A glutamate near the end of a helix stood out in this site on a rhodanese domain-containing protein from Helicobacter, because the starting antibody Fv met it through both side chain and backbone. All structures and all effects on binding described here were computed with a model, not measured.

Target: MQYYGKNYKSLAKAVYKEDLKDILENEEWICVDIRMPEDFRRGHLRGARNITTQEELQEVLNQDKKILINCYLGHSASLLGTDLVEAGYLNIYYLDEAVANCL

Starting design: VH: QITLKESGPTLVKPTQTLTLTCTFSGFTPDNPVRTVSWIRQPPGKALEWLASIVSDLLSLYNPSLKSRLTVTKDTSKNQVVLTMTNMDPVDTATYYCARTYRGRLNYWGQGTLVTVSS VL: DIQMTQSPSSLSTSVGDRVTITCRASQDVNNNLAWYQQKPGKAPKLLIYDATSLESGVASRFSGSGSGTDFTFTISSLQPEDVATYFCQQGSKGSITFGQGTKLEIK

Predicted starting complex, target first:
Amino acid sequence: MQYYGKNYKSLAKAVYKEDLKDILENEEWICVDIRMPEDFRRGHLRGARNITTQEELQEVLNQDKKILINCYLGHSASLLGTDLVEAGYLNIYYLDEAVANCL
Amino acid sequence: QITLKESGPTLVKPTQTLTLTCTFSGFTPDNPVRTVSWIRQPPGKALEWLASIVSDLLSLYNPSLKSRLTVTKDTSKNQVVLTMTNMDPVDTATYYCARTYRGRLNYWGQGTLVTVSS
Amino acid sequence: DIQMTQSPSSLSTSVGDRVTITCRASQDVNNNLAWYQQKPGKAPKLLIYDATSLESGVASRFSGSGSGTDFTFTISSLQPEDVATYFCQQGSKGSITFGQGTKLEIK
């Protein structure tokens, strides 16, 4: 069993600010932001989708792409990442940094 | 050691709704039960996945049965509940709950036979 | 949807023989493939996960190989207690699909 992350541990793979240039607005990736909509509107990773419901999350998961999850600091994203890997999803990543530092 | 046990009615009539409860115990912080799946097996036949609940965030369903199924979780009671509507004699099967870990089912309940008959 | 085709459907052979069961996925499942043993009246027991990894406490005569779409389960030397039905299972992409099973008997 391998856990990833310097700040918050997860079964999903950790992503840091320096990795984002290869991920953002890349068609092989979907970037998912699980923060409150108000905070998403104030600033978010370029091309990210604000996902707030289970149905929205399932639609993204069905697209069979690499998924980057961000929250505010990395904690909630690390937990969701672990849950998704345990359910059998293979291409799950999370931002293990404060999203504010990556805008 | 993680254990799971199915409970609910063993006999239901056609058109009725089946409600089954999976109670799990024996987990630890470093070996939790995050995902529970429901699987059924008609007598002498293959296993069929019904539904999974991933923590309390995501419910996944077998597409062929999706309109009939609901899975929910009560974390405070360590229970997962499956509801299946409009039961038919072809739904007669042993119903299992199992802990899912990285896409595999490493702990299984003993199963409960549900017979659907008039 | 991912379908699993398992063969043979049944097999009758002798103690000490090598047993081979195959499983083919309709789509690439990478290594997310498990093998289970099920004895009559019992829940399935996990034997092999991630296509090739032996579950803790499982006898070393059991093994798995393959990746992607084509998978093989092997019992190197059949024992009397191995009489059971064996299933493959994929767990990729948030779904779970089982093979139809192989009933293994001893002559």

Numbering is sequential along each chain and follows no antibody scheme. Binder residues are marked VH or VL, and unmarked residues belong to the target.

In the starting design that glutamate, E86, formed a salt bridge with VH R34, lay against VH Y101, and shared backbone hydrogen bonds with VH R102 and VH G103. Each variant was made from the reference, the best design up to that point, and compared with it.

## Variant 1: VH G103E and VL K93F

Replacing residues in both CDR-H3 and CDR-L3, with VH G103E and VL K93F, ranked worse than the start. The glycine had made a backbone hydrogen bond with E86 and the lysine a salt bridge with D64. The variant could not be placed reliably on the target. Adding an acid near E86 and removing the charged partner of D64 were both plausible costs, but they were not tested separately.

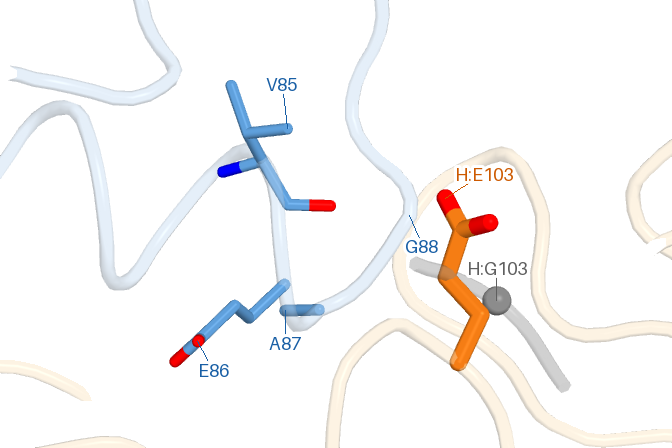
VH G103E beside target V85, E86, A87 and G88, with the old side chain in gray, the new one in orange and target residues in blue. These views use one predicted model apiece and draw its polar contacts as dashes; some don't hold up in repeat predictions, and the text doesn't count them.

## Variant 2: VL S92Q and VL G94V

Together, the CDR-L3 replacements VL S92Q and VL G94V were computed to be unfavorable. The serine had only grazed G88 and L90, and the glycine A87 and Y89. Larger residues may have crowded the loop, although the modelled complex was too uncertain to show this or to single out either replacement.

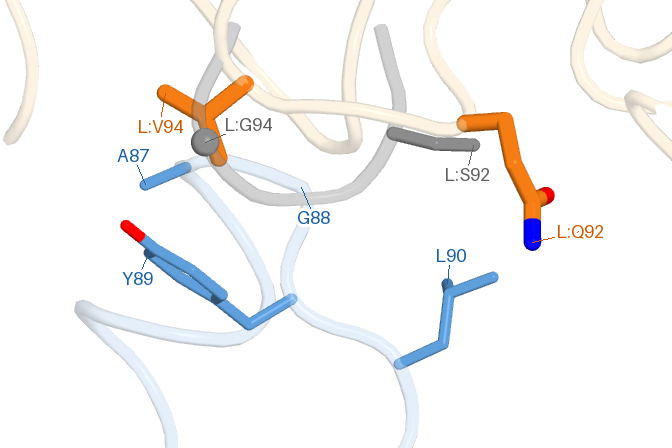
VL S92Q and VL G94V with target A87, G88, Y89 and L90.

## Variant 3: VH L58K

VH L58K, in CDR-H2, ranked worse. The leucine had sat loosely by Q54, Q58, L61, L84 and Y89, a patch that is partly hydrophobic and has no acid to pair with a lysine. A charge was probably ill suited to it, but no dependable binding geometry emerged for the variant.

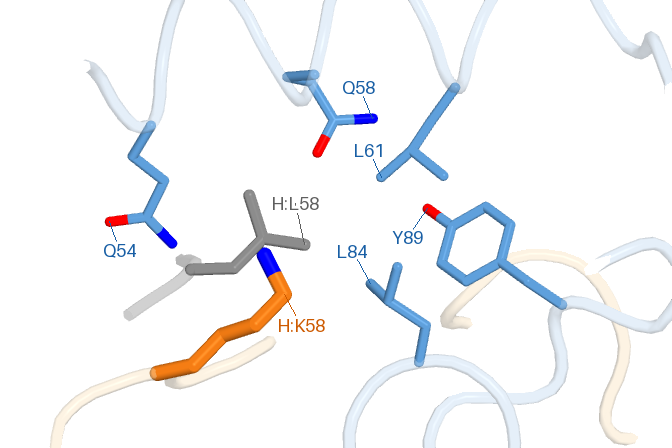
VH L58K among target Q54, Q58, L61, L84 and Y89.

## Variant 4: VL G94N

The single replacement VL G94N was computed to be unfavorable, so the start remained the reference. The glycine had made only faint contact with A87 and Y89, and the asparagine's contacts could not be assigned. Glycine may have mattered for its small size or for the backbone shapes it allows.

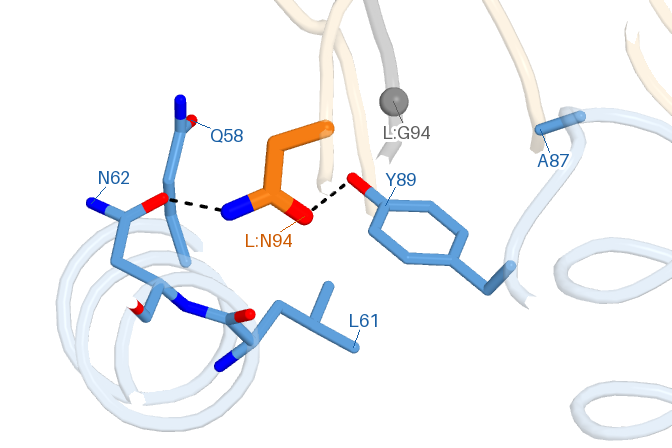
VL G94N with target Q58, L61, N62, A87 and Y89.

## Variant 5: VH T35V

With VH T35V in CDR-H1, the design ranked far better and became the reference. The threonine had scarcely reached D83, E86 and A87, whereas the valine settled against E86 and A87. Valine has nearly the same shape, with a methyl in place of the hydroxyl, and probably suited the nonpolar surface around the alanine better. Nearby, VH S55 came into contact with D83, and VH R34 lost its salt bridge with E86 while gaining a hydrogen bond to the L79 backbone.

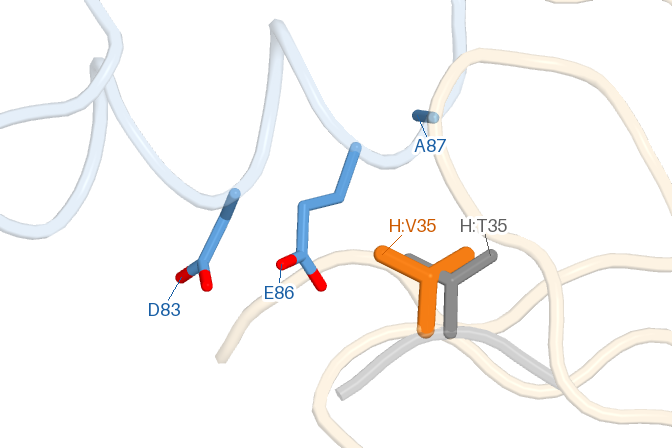
VH T35V next to target D83, E86 and A87.

## Variant 6: VL G94H

VL G94H ranked worse than the new reference. Where the glycine had just brushed Y89, the histidine rested against N62 and Y89 and hydrogen-bonded to N62 and the L61 backbone. These added contacts did not explain the result. Taken with the asparagine variant, it suggested that the loop was better off without a side chain here.

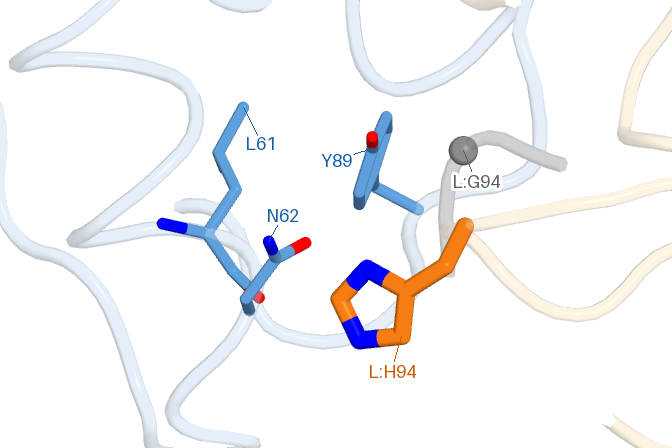
VL G94H with target L61, N62 and Y89.

## Variant 7: VH R34I and VH G103M

Combining VH R34I with VH G103M left the ranking about the same, and neither was kept. The isoleucine had no stable target contact, giving up the arginine's salt bridge with D83, hydrogen bond to L79 and packing against T82 and E86. The methionine lay against A87 but lacked the glycine's backbone bond to E86.

The binder also shifted. VH S55 hydrogen-bonded to D83 and VH L58 met D83 and L84, while VH V35 left E86 and A87 and VH V54 left A87. The new arrangement may have offset the losses.

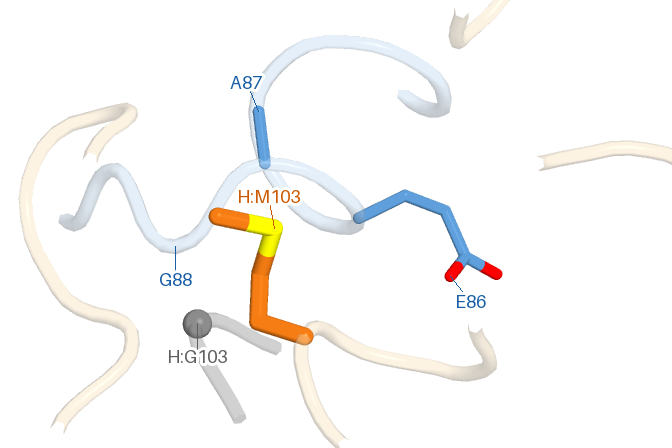
VH G103M beside target E86, A87 and G88.

## Variant 8: VH R102K

VH R102K, in CDR-H3, was computed to be favorable and was carried forward. The lysine preserved the arginine's contact with V85 and its backbone hydrogen bond with E86, and it also reached L11. Its slimmer side chain may have fitted these hydrophobic residues better while keeping the positive charge. The gain came despite VH L60 losing contact with Y89.

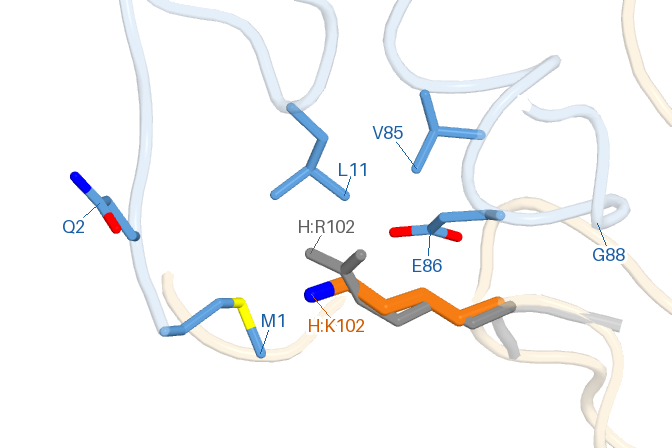
VH R102K with target M1, L11, V85 and E86.

## Variant 9: VH S55I

Isoleucine in CDR-H2, as VH S55I, ranked worse. The serine had rested against D83, but the isoleucine found no lasting partner. VH L57 gained contact with target L57 and L80, yet VH R34 left T82, VH V54 left A87, and VH S59 lost its backbone hydrogen bond to Q54. A branched hydrophobic residue next to the aspartate seems to have unsettled the neighbouring contacts.

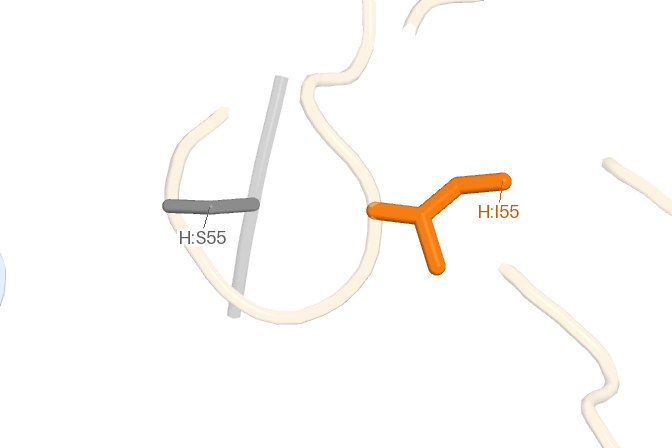
VH S55I, with the old binder laid onto the new pose and no target residue near enough to draw.

## Variant 10: VH T100V

VH T100V, in CDR-H3, was computed to be about neutral, and the reference stayed as it was. Threonine and valine alike only skimmed E86 and A87. Elsewhere VH V35 met D83, VH L60 returned to Y89 and VL K93 formed a backbone hydrogen bond with G88, without a clear effect on the ranking.

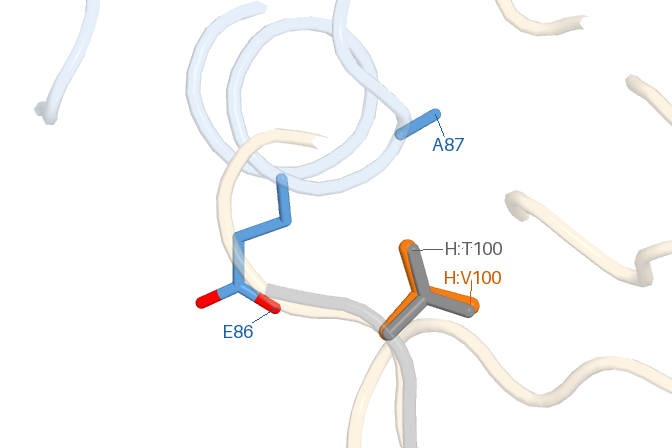
VH T100V near target E86 and A87.

## Variant 11: VL N30K

The CDR-L1 replacement VL N30K ranked roughly level with the reference and was not retained. Both side chains leaned on L90, and the added charge found no partner, which would account for the lack of change.

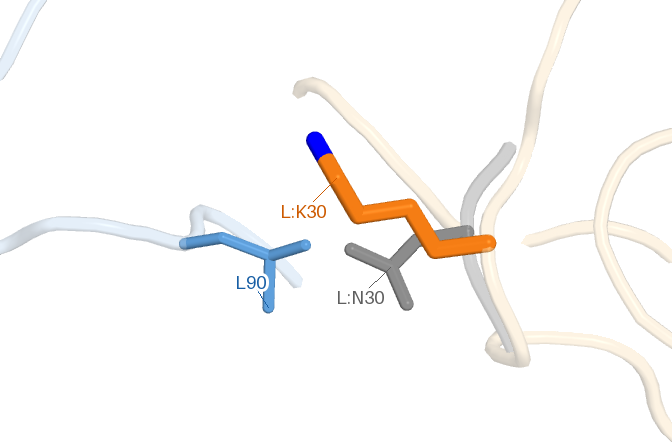
VL N30K beside target L90.

## Variant 12: VH L58D

VH L58D ranked far worse. The leucine had been in contact with Q54 in the reference, and with aspartate the binder had no trustworthy placement. As lysine had also ranked worse here, the position appeared to prefer an uncharged, hydrophobic side chain. Repulsion from nearby D83 may have added to the aspartate's cost.

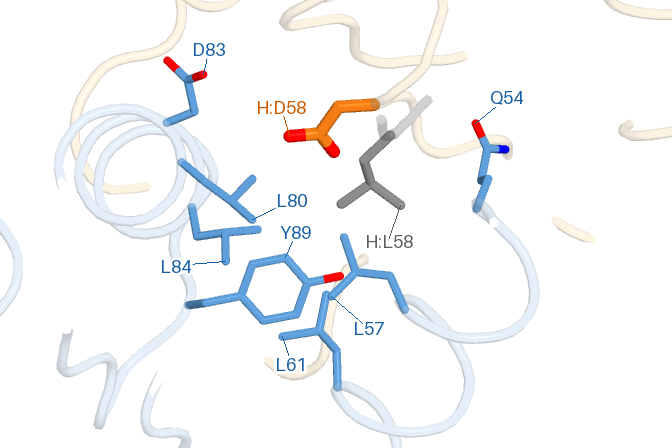
VH L58D laid onto the earlier design's pose, with target Q54, L57, L61, L80, D83, L84 and Y89.

## Variant 13: VH V35I and VH K102H

The pair VH V35I and VH K102H was computed to be strongly unfavorable. The isoleucine kept the valine's contacts with E86 and A87. The histidine lay against M1, L11 and E86 but lost the lysine's contact with V85 and its backbone hydrogen bond with E86. VH R34 also left T82, and VL N30 left L90.

New backbone bonds from CDR-L3 to A87 and G88, and contact between VH L58 and L61, did not compensate. The lost bond to E86 was a plausible cause, though the isoleucine's extra bulk could not be excluded.

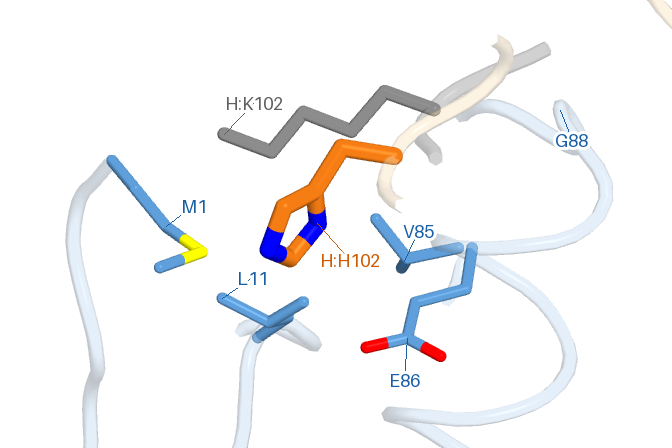
VH K102H with target M1, L11, V85, E86 and G88.

## Variant 14: VH V54K

With VH V54K in CDR-H2, the design ranked far worse. The valine had sat on the helix at D83 and A87, and the model could not settle where the lysine variant lay. Although D83 was a potential salt-bridge partner, burying a charge against the helix may have cost more than any pairing could return.

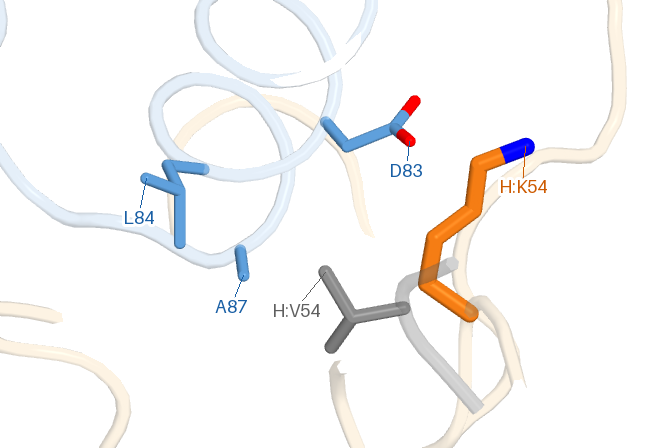
VH V54K next to target D83, L84 and A87.

## Variant 15: VH V54Y

VH V54Y ranked about the same as the reference, which kept its valine. The tyrosine maintained contact with D83 and A87 and extended to E86. VH L58 gained D83 and L84 and VL K93 bonded to the G88 backbone, while VH R34 lost its packing against T82 and E86 and VH V35 left E86. The position evidently could accommodate a large ring, so size alone was unlikely to explain the lysine result.

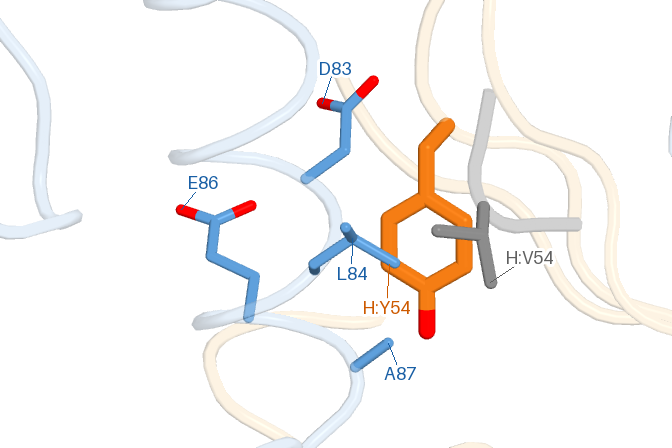
VH V54Y next to target D83, L84, E86 and A87.

## Variant 16: VH V54H and VH L60Y

Making VH V54H and VH L60Y together in CDR-H2 was computed to be highly unfavorable. The valine had covered D83 and A87, and the leucine had been at the fringe of Q58 and Y89. The new complex was too uncertain for contacts to be read. The more polar histidine, the bulkier tyrosine or their combination could have been responsible.

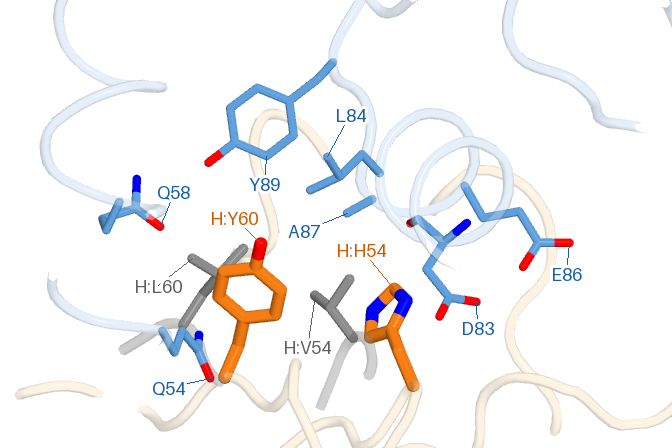
VH V54H and VH L60Y with target Q54, Q58, D83, L84, E86, A87 and Y89.

## Variant 17: VH T100V and VL S92Y

VH T100V combined with VL S92Y ranked better, and both entered the reference. The valine, like the threonine, hardly engaged E86 and A87. The tyrosine lay against L90, whereas the serine had only grazed G88. VL K93 gained a hydrogen bond to the Q63 backbone, and, as in variant 10, VH V35 met D83 and VH L60 met Y89.

Because VH T100V alone had been neutral against the same reference, the gain probably came from the tyrosine ring covering the leucine, though it may have needed the valine as well.

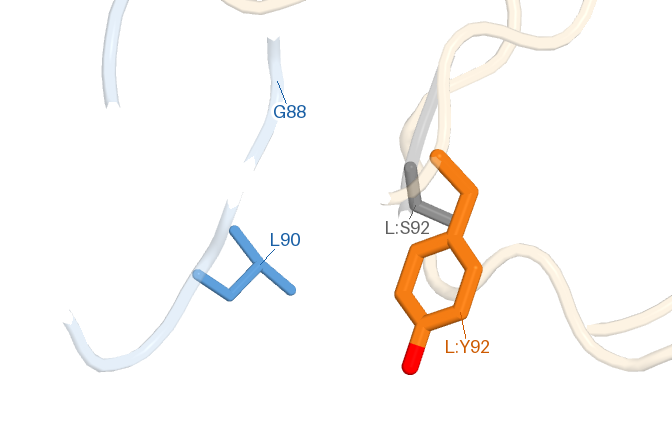
VL S92Y beside target G88 and L90.

## Variant 18: VH R34S

VH R34S was computed to be unfavorable and was not kept. The arginine had formed a salt bridge with D83, hydrogen-bonded to the L79 backbone and stretched along T82 and E86. The short serine made only marginal contact with D83 and E86. Losing those interactions was the likely cost. Isoleucine had been tolerated here, but in company with VH G103M and a shift of the binder that may have compensated.

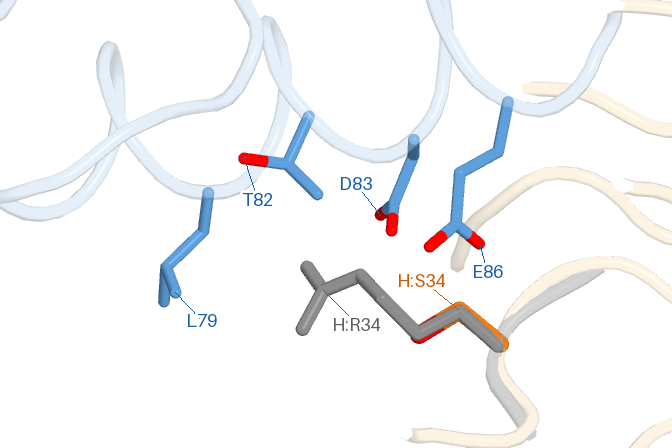
VH R34S with target L79, T82, D83 and E86.

## The best design and what the target favored

Variant 17 was the best design overall and ranked far better than the start. It carried VH T35V, VH T100V, VH R102K and VL S92Y, and its interface was predicted with confidence.

Final design: VH: QITLKESGPTLVKPTQTLTLTCTFSGFTPDNPVRVVSWIRQPPGKALEWLASIVSDLLSLYNPSLKSRLTVTKDTSKNQVVLTMTNMDPVDTATYYCARVYKGRLNYWGQGTLVTVSS VL: DIQMTQSPSSLSTSVGDRVTITCRASQDVNNNLAWYQQKPGKAPKLLIYDATSLESGVASRFSGSGSGTDFTFTISSLQPEDVATYFCQQGYKGSITFGQGTKLEIK

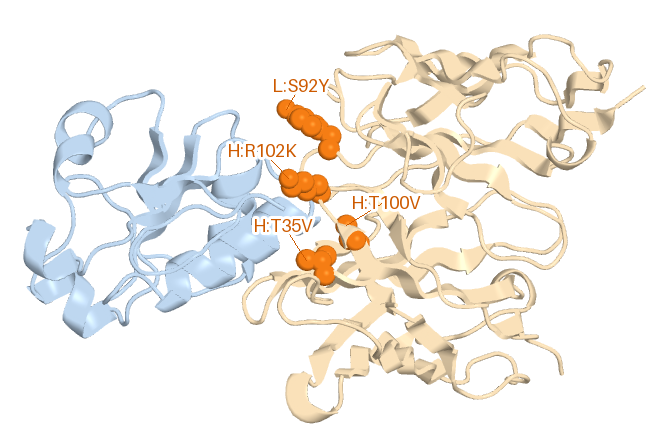
The whole final complex, with the target in pale blue, the binder in pale orange and the side chains that differ from the start as orange spheres.

The predictions favored a binder that fitted closely around the target helix from L79 to A87. The largest gain came from a small nonpolar side chain, valine, at VH 35, against E86 and A87. Around it, the preferred residues were arginine at VH 34 to pair with D83, a small serine at VH 55, and valine or tyrosine at VH 54. In CDR-H3, VH K102 and VH G103 held the E86 backbone, with the lysine side chain lying along V85 and VH Y101 covering M1 and L11.

Beyond that helix, the predictions favored leucine at VH 58, near Q58 and Y89, and probably tyrosine at VL 92 over L90. VL K93 paired with D64, and glycine at VL 94 ended up bonded to the A87 backbone. The changes to avoid were a charge of either sign at VH 58, lysine at VH 54, isoleucine at VH 55, serine at VH 34 and larger residues in place of VL G94. Extra contacts alone did not ensure stronger predicted binding, and the clearest single gains came from conservative replacements facing the helix end around E86.